The target is the putative pre-16S rRNA nuclease from Pseudomonadota.

Target sequence: MYEKITRVLGFDYGKKRIGIATGQTITNTASPCTTLVQVDGNPDWKAIGDEIQQWGPQALIVGMPYHTDTSENKMTATTRQFAYELEKRFNLPVLEVNETLSSDEAEEILKSRIKINQQNKHEIDRMAAAIIVQRWLDLQIQSST

Starting minibinder sequence: MTLEELEEYIRRLEARLKSMSDEEIERMFEDLNGLMEKYEREGDAAKNRALIDFFKRLVEIFQ

The two are predicted to dock like this:
């Protein structure tokens, strides 16, 4: 029988940074975890693997940045490739959740109103990942009723 | 802190967001992250959800 999913990691994939959050299905909670910086546009697969090993998730969640009309764009294609590499490298189920506002978009909005420093960018990334995880958790509850 | 006290704390933050300094906003993000970690560790879904919902609104407030 398939192992029940009790812990997940969620990913908010971006061009320069990847926000990571953890989630627990039993308690229906999500929490920001960390932000990883990409080198030359490449994910730090070792650091991602270290996070996966630390938390021991049974599934990985990736937010897909669709337009409001759900059409694909270049960022959606890049994010889908990231999800493919995650599954290939770590041999865990990778589940997709629609993302209506990415951390890059959130950063641009906030930057127009307040000064954003490097620490604030990383906090935004991690919180965006937690939103992605919570959205996935919410979908599980709906599907079970 | 009770869920009602947390919700009031969030409402007070929302009321003064536009007047907060950069240092105050940095402190707010640090405090919110700490609370989210705490409530996830404790398994307190209601408080955890309240913070996630506030973070969603934070972005919308500045749009």
């Amino acid at each position: 029988m398939y192992e029940k999913i009790t812990r997940v990691l969620g990913f908010d994939y971006g061009k320069k940074r990847i926000g990571i959050a953890t989630g627990q299905t039993i308690t229906n909670t999500a929490s920001p975890c960390t932000t990883l910086v990409q080198v030359d546009g490449n994910p730090d697969w070792k650091a991602i693997g270290d996070e996966i090993q630390q938390w021991g998730p049974q599934a990985l969640i990736v937010g897909m940045p669709y337009h409001t009309d759900t059409s694909e764009n270049k960022m959606t294609a890049t994010t889908r490739q990231f999800a493919y590499e995650l599954e290939k490298r770590f041999n865990l189920p990778v589940l997709e959740v629609n993302e209506t506002l990415s951390s890059d978009e959130a950063e641009e909005i906030l930057k127009s109103r307040i000064k954003i420093n490097q620490q604030n960018k990383h906090e935004i990334d991690r919180m965006a990942a937690a939103i992605i995880v919570q959205r996935w958790l919410d979908l599980q509850i709906q599907s079970s009723t | 802190m009770t869920l009602e006290e947390l919700e009031e704390y969030i409402r007070r933050l929302e009321a003064r967001l536009k007047s907060m300094s950069d240092e105050e906003i940095e402190r707010m993000f640090e405090d919110l992250n700490g609370l989210m970690e705490k409530y996830e560790r404790e398994g307190d879904a209601a408080k955890n959800r309240a913070l996630i919902d506030f973070f969603k609104r934070l972005v919308e407030i500045f749009q």

None of these binders has been made or tested, so every structure and outcome is a prediction.

Problem 1. Are A45H and F55I, both in binder helix 3, predicted to strengthen or weaken binding relative to the starting design, the first reference?

Solution. They are predicted to weaken it. In the reference, binder Ala45 grazes target Thr27, Asn28 and Thr29, while binder Phe55 rests on the hydrophobic target residues Met127 and Ile131. The variant has no reliable pose, and this step cannot separate the two edits. Neither is kept.

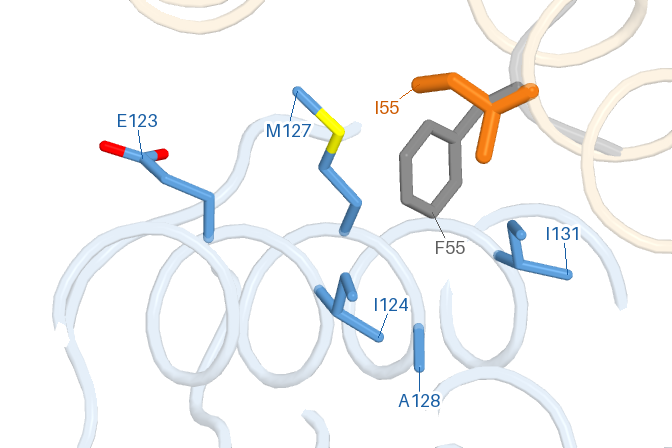
F55I is overlaid on the reference pose near target Met127 and Ile131, with the old side chain gray, the new one orange and target residues blue. Each close-up shows one of several predicted models, with close polar atoms joined by dashes; only those that persist from model to model count as bonds in the text.

Problem 2. Is the Q63R variant, edited at the binder's C-terminus, predicted to be a poorer binder than the reference?

Solution. No, it is predicted to be a far better one. Binder Gln63 only brushes target Ile109, whereas Arg63 forms salt bridges with target Asp12 and Asp125, lies against Ile124 and makes a backbone hydrogen bond to Arg113. A long, positive side chain probably suits these neighboring carboxylates. This variant becomes the reference.

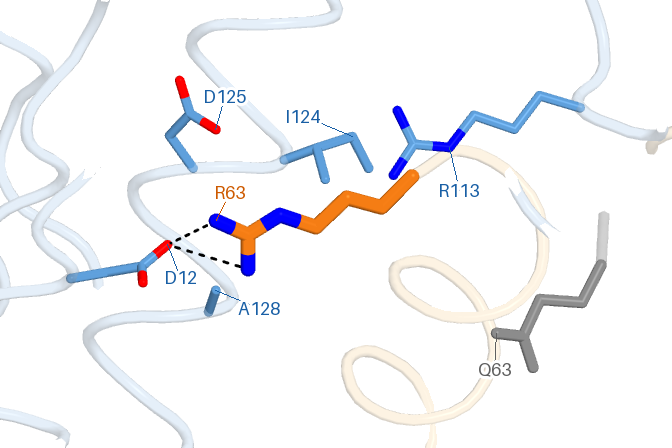
Q63R is shown with target Asp12, Arg113, Ile124 and Asp125, the old binder overlaid on the new pose.

Problem 3. How is predicted binding affected by K56E and E60K in binder helix 3?

Solution. Negatively, so the reference stands. Binder position 56 touches target Ile131 with either charge, and position 60 trades a glancing contact with target Ile109 for packing against Glu107. Binder Arg63 loses its backbone hydrogen bond to target Arg113. That loss may contribute, but lysine beside glutamate looks favorable, and the contacts do not settle which edit is costly.

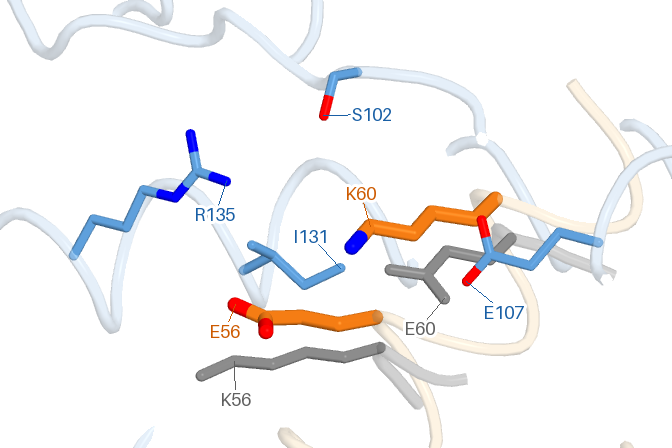
E60K and K56E are shown with target Ser102, Glu107, Ile131 and Arg135.

Problem 4. Is the combination of F29Y and E40K, in binder helix 2, expected to be deleterious to binding?

Solution. Yes, severely so in the prediction, and both are dropped. In the reference, binder Phe29 nestles among target Asn120, Glu123, Ile124 and Met127, while binder Glu40 pairs with target Arg7 and hydrogen-bonds to Gln24. The variant cannot be placed with confidence. The added hydroxyl may crowd the ring's site, or the lysine may repel target Arg7.

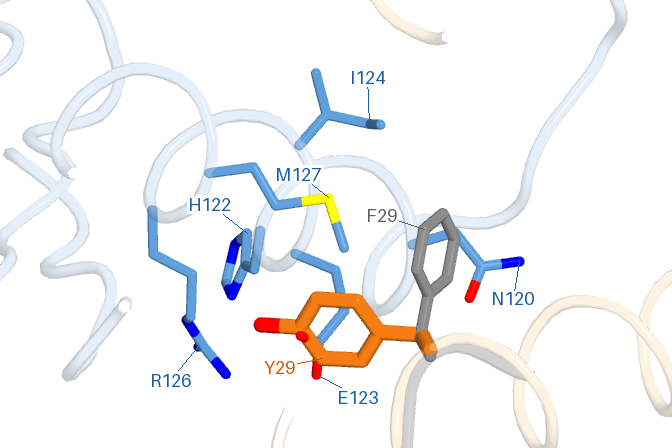
F29Y is overlaid on the reference pose among target Asn120, Glu123, Ile124 and Met127.

Problem 5. Is I52Y, in binder helix 3, predicted to strengthen or weaken binding?

Solution. It is predicted to weaken it greatly. Binder Ile52 fits against target Ala30, Ala130 and Gln134. Tyr52 keeps target Gln134 and reaches Ile131 but leaves both alanines, which suggests that a compact aliphatic side chain fits here better than a long, polar ring. The isoleucine stays.

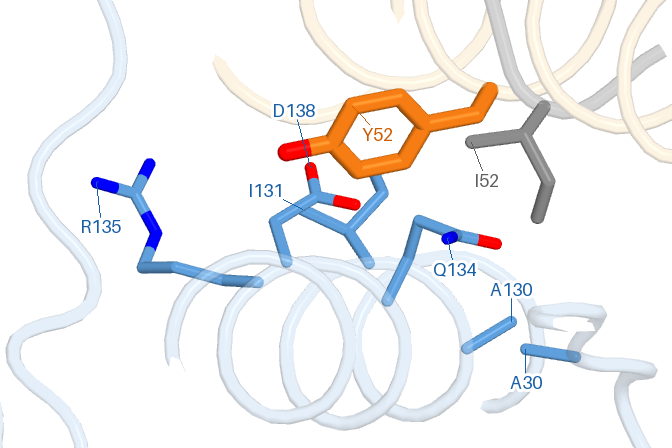
I52Y is shown with target Ala30, Ala130, Ile131 and Gln134.

Problem 6. Is a variant with only A45H predicted to be a poorer binder than the reference?

Solution. Yes, the prediction is far poorer, and the edit is discarded. Binder Ala45 sits just within reach of target Thr27, Asn28 and Thr29, and histidine leaves no dependable pose. There may be room for a methyl group but not a ring. This edit could also account for the result of step 1.

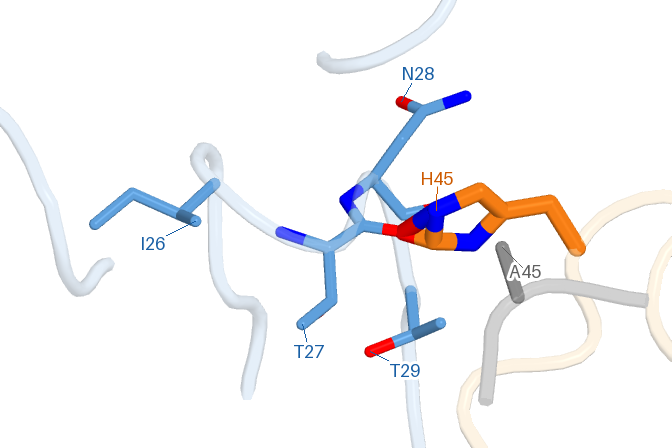
A45H is shown with target Ile26, Thr27, Asn28 and Thr29.

Problem 7. How is predicted binding affected by A45V together with R63H?

Solution. Very negatively, so neither is kept. The variant's pose is uncertain, but histidine is shorter than arginine and mostly uncharged, so it would probably forfeit the salt bridges to target Asp12 and Asp125. The branched valine may also crowd the target around Asn28. Either edit could be responsible.

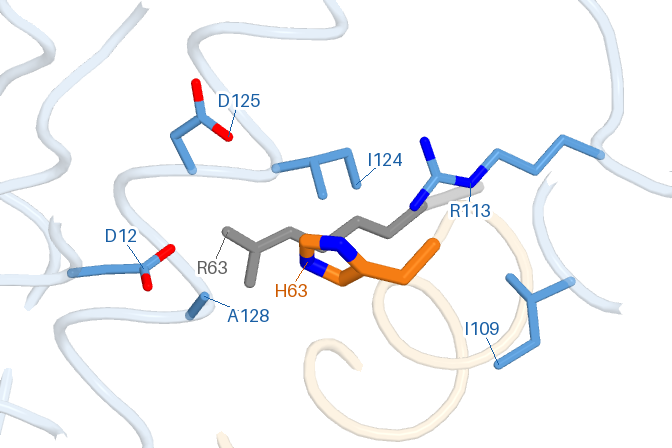
R63H is overlaid on the reference pose near target Asp12, Ile124 and Asp125.

Problem 8. Are D22A in binder helix 2 and N48R in helix 3 expected to be deleterious to binding?

Solution. Yes, they are predicted to be highly deleterious, and the reference is unchanged. Binder Asp22 only skims target Asn117 and Asn120, whereas binder Asn48 lies against target Thr29 and hydrogen-bonds to the backbone of Ala30. No trustworthy pose emerges for the variant. Replacing that short amide with bulky arginine is the likelier cause, though it is not isolated.

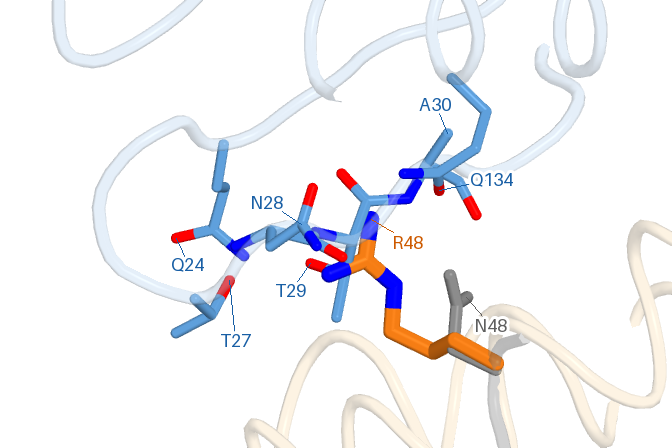
N48R is overlaid on the reference pose near target Thr29 and Ala30.

Problem 9. Is F62Y, at the end of binder helix 3, predicted to strengthen or weaken binding?

Solution. It is predicted to weaken it. Both rings contact target Ile114, Ile116 and Ile124, but with tyrosine, binder Val59 loses target Met127 and binder Arg63 loses its backbone hydrogen bond to target Arg113. A hydroxyl may sit poorly on this hydrophobic patch and disturb its neighbors. The phenylalanine stays.

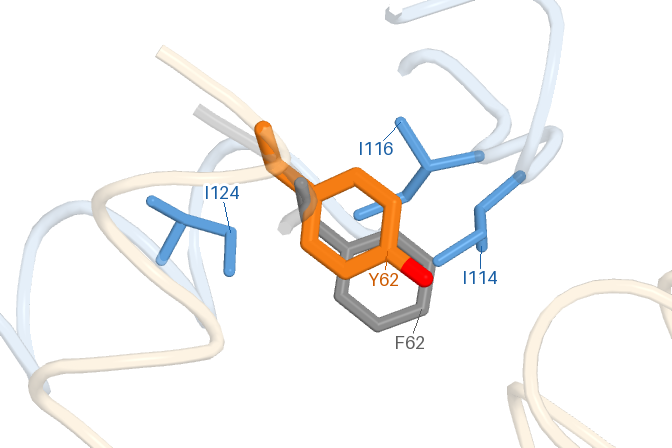
F62Y is shown with target Ile114, Ile116 and Ile124.

Problem 10. Is the variant with I25H in binder helix 2 and N48M in helix 3 predicted to bind more poorly than the reference?

Solution. Yes, it is predicted to bind much more poorly and is set aside. Binder Ile25 has only marginal contact with target Asn120, while methionine cannot reproduce the hydrogen bond from binder Asn48 to the target backbone. As in step 8, position 48 is the suspect, but the second edit and an unresolved pose leave doubt.

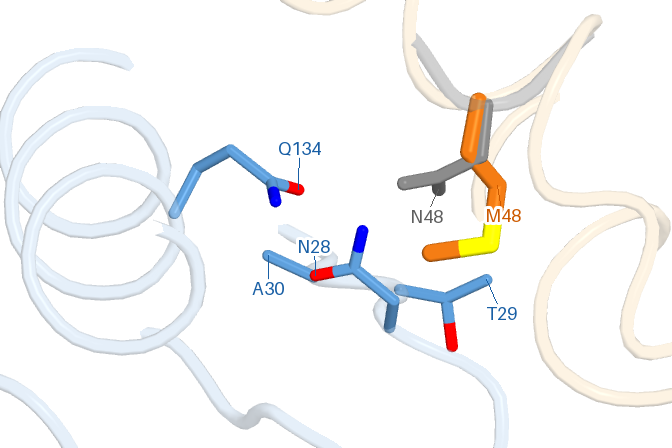
N48M is overlaid on the reference pose near target Asn28, Thr29 and Ala30.

Problem 11. How is predicted binding affected by E40A with F55G?

Solution. It isn't, really, and the reference stands. Binder Ala40 keeps target Ser31 but gives up the glutamate's bonds to target Arg7 and Gln24. Binder Gly55 loses target Pro32 and scarcely reaches Met127 and Ile131. Either the large side chains contribute less than their contacts suggest, or a gain offsets a loss.

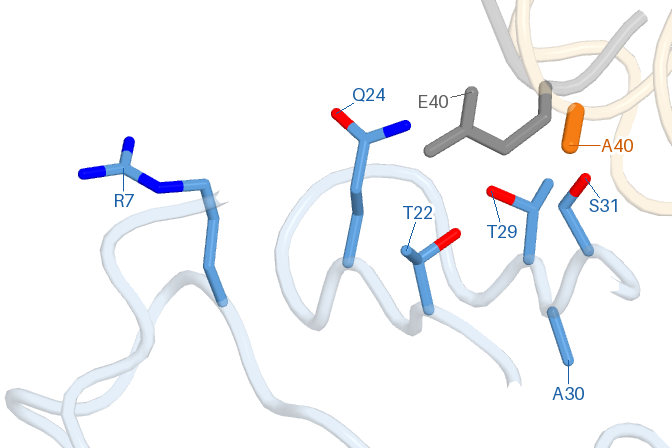
E40A is shown with target Arg7, Gln24 and Ser31.

Problem 12. Is E40A with E60K expected to be deleterious to binding?

Solution. No, it is predicted to be advantageous, and both edits enter the reference. Binder Ala40 lacks the salt bridge to target Arg7 but hydrogen-bonds to target Gln24 through its backbone. Binder Lys60 settles against target Ile109, which glutamate hardly reached. Removing negative charge may help near acidic target residues such as Glu107, though neither edit is tried alone.

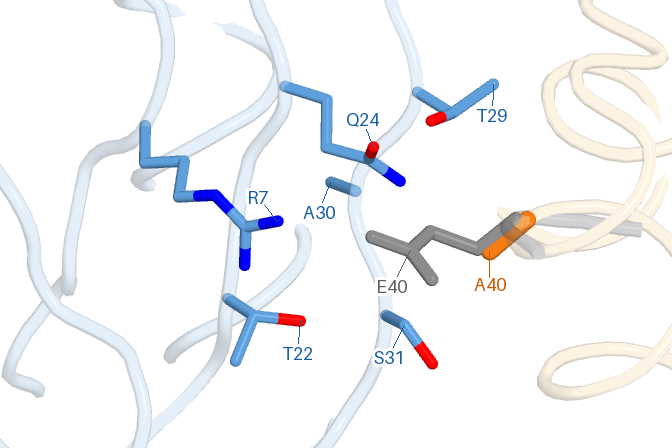
E40A is shown with target Arg7, Gln24, Thr29 and Ser31.

Problem 13. Is I52W predicted to strengthen or weaken binding?

Solution. It is predicted to weaken it sharply and is not kept. Binder Ile52 contacts target Ala130 and Gln134 in the reference, while the tryptophan variant finds no convincing pose. Together with step 5, this suggests a site too tight for large aromatic rings.

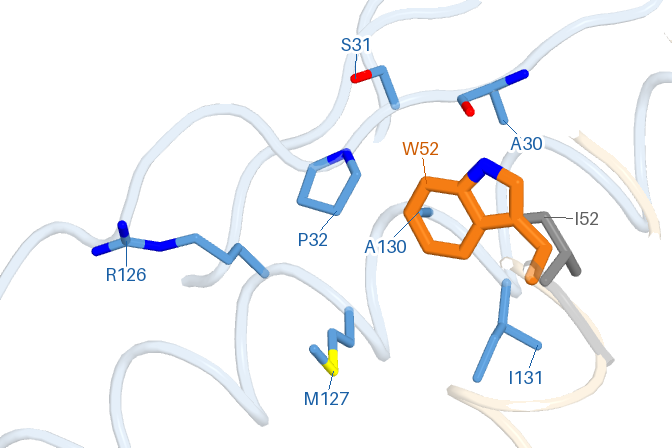
I52W is overlaid on the reference pose near target Ala30, Ala130 and Ile131.

Problem 14. Is the I25Q variant predicted to be a poorer binder than the reference?

Solution. No, it is predicted to be about equivalent, so the reference stands. Binder Ile25 leans on target Asn120, whereas Gln25 hydrogen-bonds to that residue and to the backbone of target Lys115. The new bonds may only repay the cost of taking these polar groups out of water.

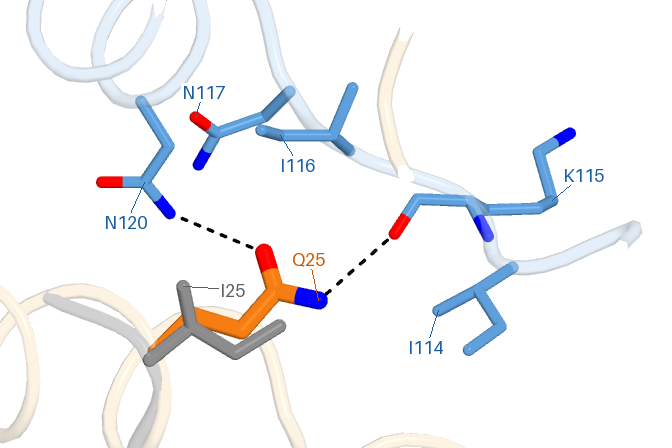
I25Q is shown with target Lys115, Ile116 and Asn120.

Problem 15. How is predicted binding affected by F29V with F62Y?

Solution. Very negatively, and both are dropped. Binder Val29 keeps target Glu123, Ile124 and Met127 but loses Asn120. The pose shifts, and binder Tyr62 leaves the target's isoleucine patch without finding a stable partner. F62Y is already unfavorable in step 9, and shrinking a second hydrophobic anchor may let the binder slide.

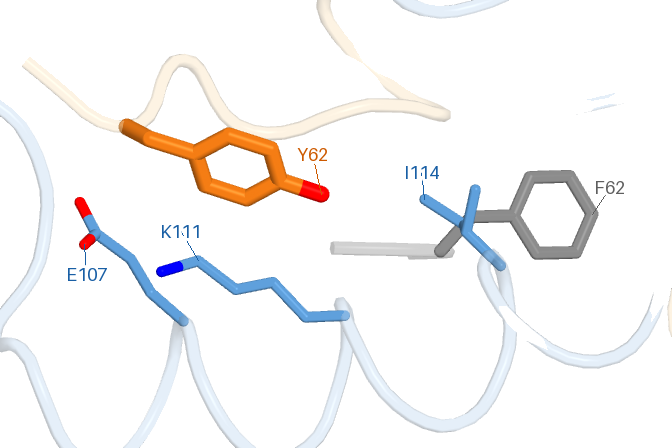
F62Y is shown with target Glu107, Lys111 and Ile114, the old binder overlaid on the new pose.

Problem 16. Are K18E in binder helix 1 and F55A in helix 3 expected to be deleterious to binding?

Solution. No, they are predicted to be advantageous, and both are carried forward. Binder Lys18 only grazes target Ile114, whereas Glu18 forms a salt bridge with target Arg113. Binder Ala55 still meets target Met127 and Ile131, and binder Asn33 picks up the contact with target Pro32 that the ring had made. Charge pairing and a small, helix-favoring side chain may both help, but their shares are unknown.

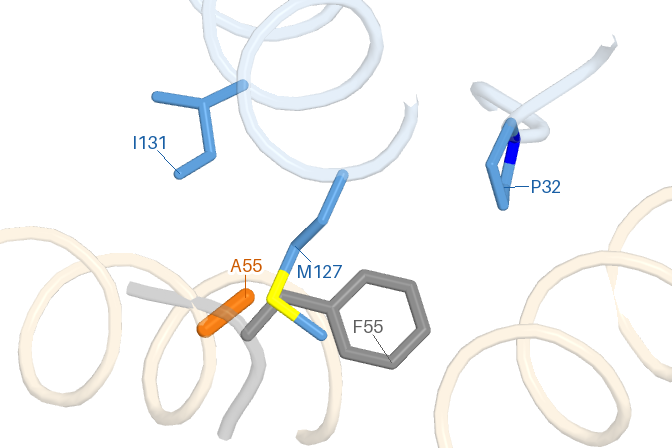
F55A is shown with target Pro32, Met127 and Ile131.

The best design overall is that of step 16. It carries K18E, E40A, F55A, E60K and Q63R, has a confidently modelled interface, and is predicted to bind far better than the start.

Final sequence: MTLEELEEYIRRLEARLESMSDEEIERMFEDLNGLMEKYAREGDAAKNRALIDFAKRLVKIFR

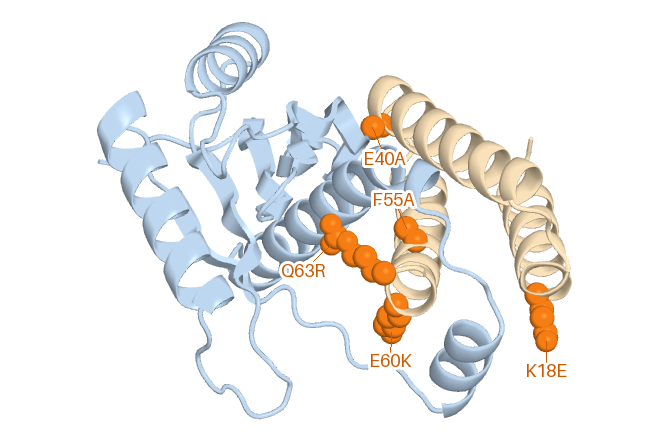
The final complex is shown with the target pale blue, the binder pale orange and the side chains that differ from the start as orange spheres.

The predictions most clearly favor arginine at binder position 63, facing target Asp12 and Asp125. Complementary charges recur in the final model, where binder Glu18 pairs with target Arg113, binder Arg57 and Lys60 with target Glu107, binder Glu37 with target Arg126, and binder Arg49 with target Asp138. None of these other pairs is examined in isolation.

For the target's hydrophobic surface, the predictions favor keeping binder Phe29 against target Ile124 and Met127, binder Phe62 against target Ile114, and binder Ile52 between target Ala30 and Gln134. They also favor a small residue at binder position 45 and, less certainly, asparagine at 48 to bond with the target backbone. Alanine suffices at binder positions 40 and 55 alongside the accompanying edits, and position 25 accepts isoleucine or glutamine.

In the binder, the predictions argue against large aromatics at 52, histidine at 45 and tyrosine at 62. Paired edits also cast doubt on replacing Phe29, Asn48 or Arg63, and on lysine at 40, valine at 45 and glutamate at 56.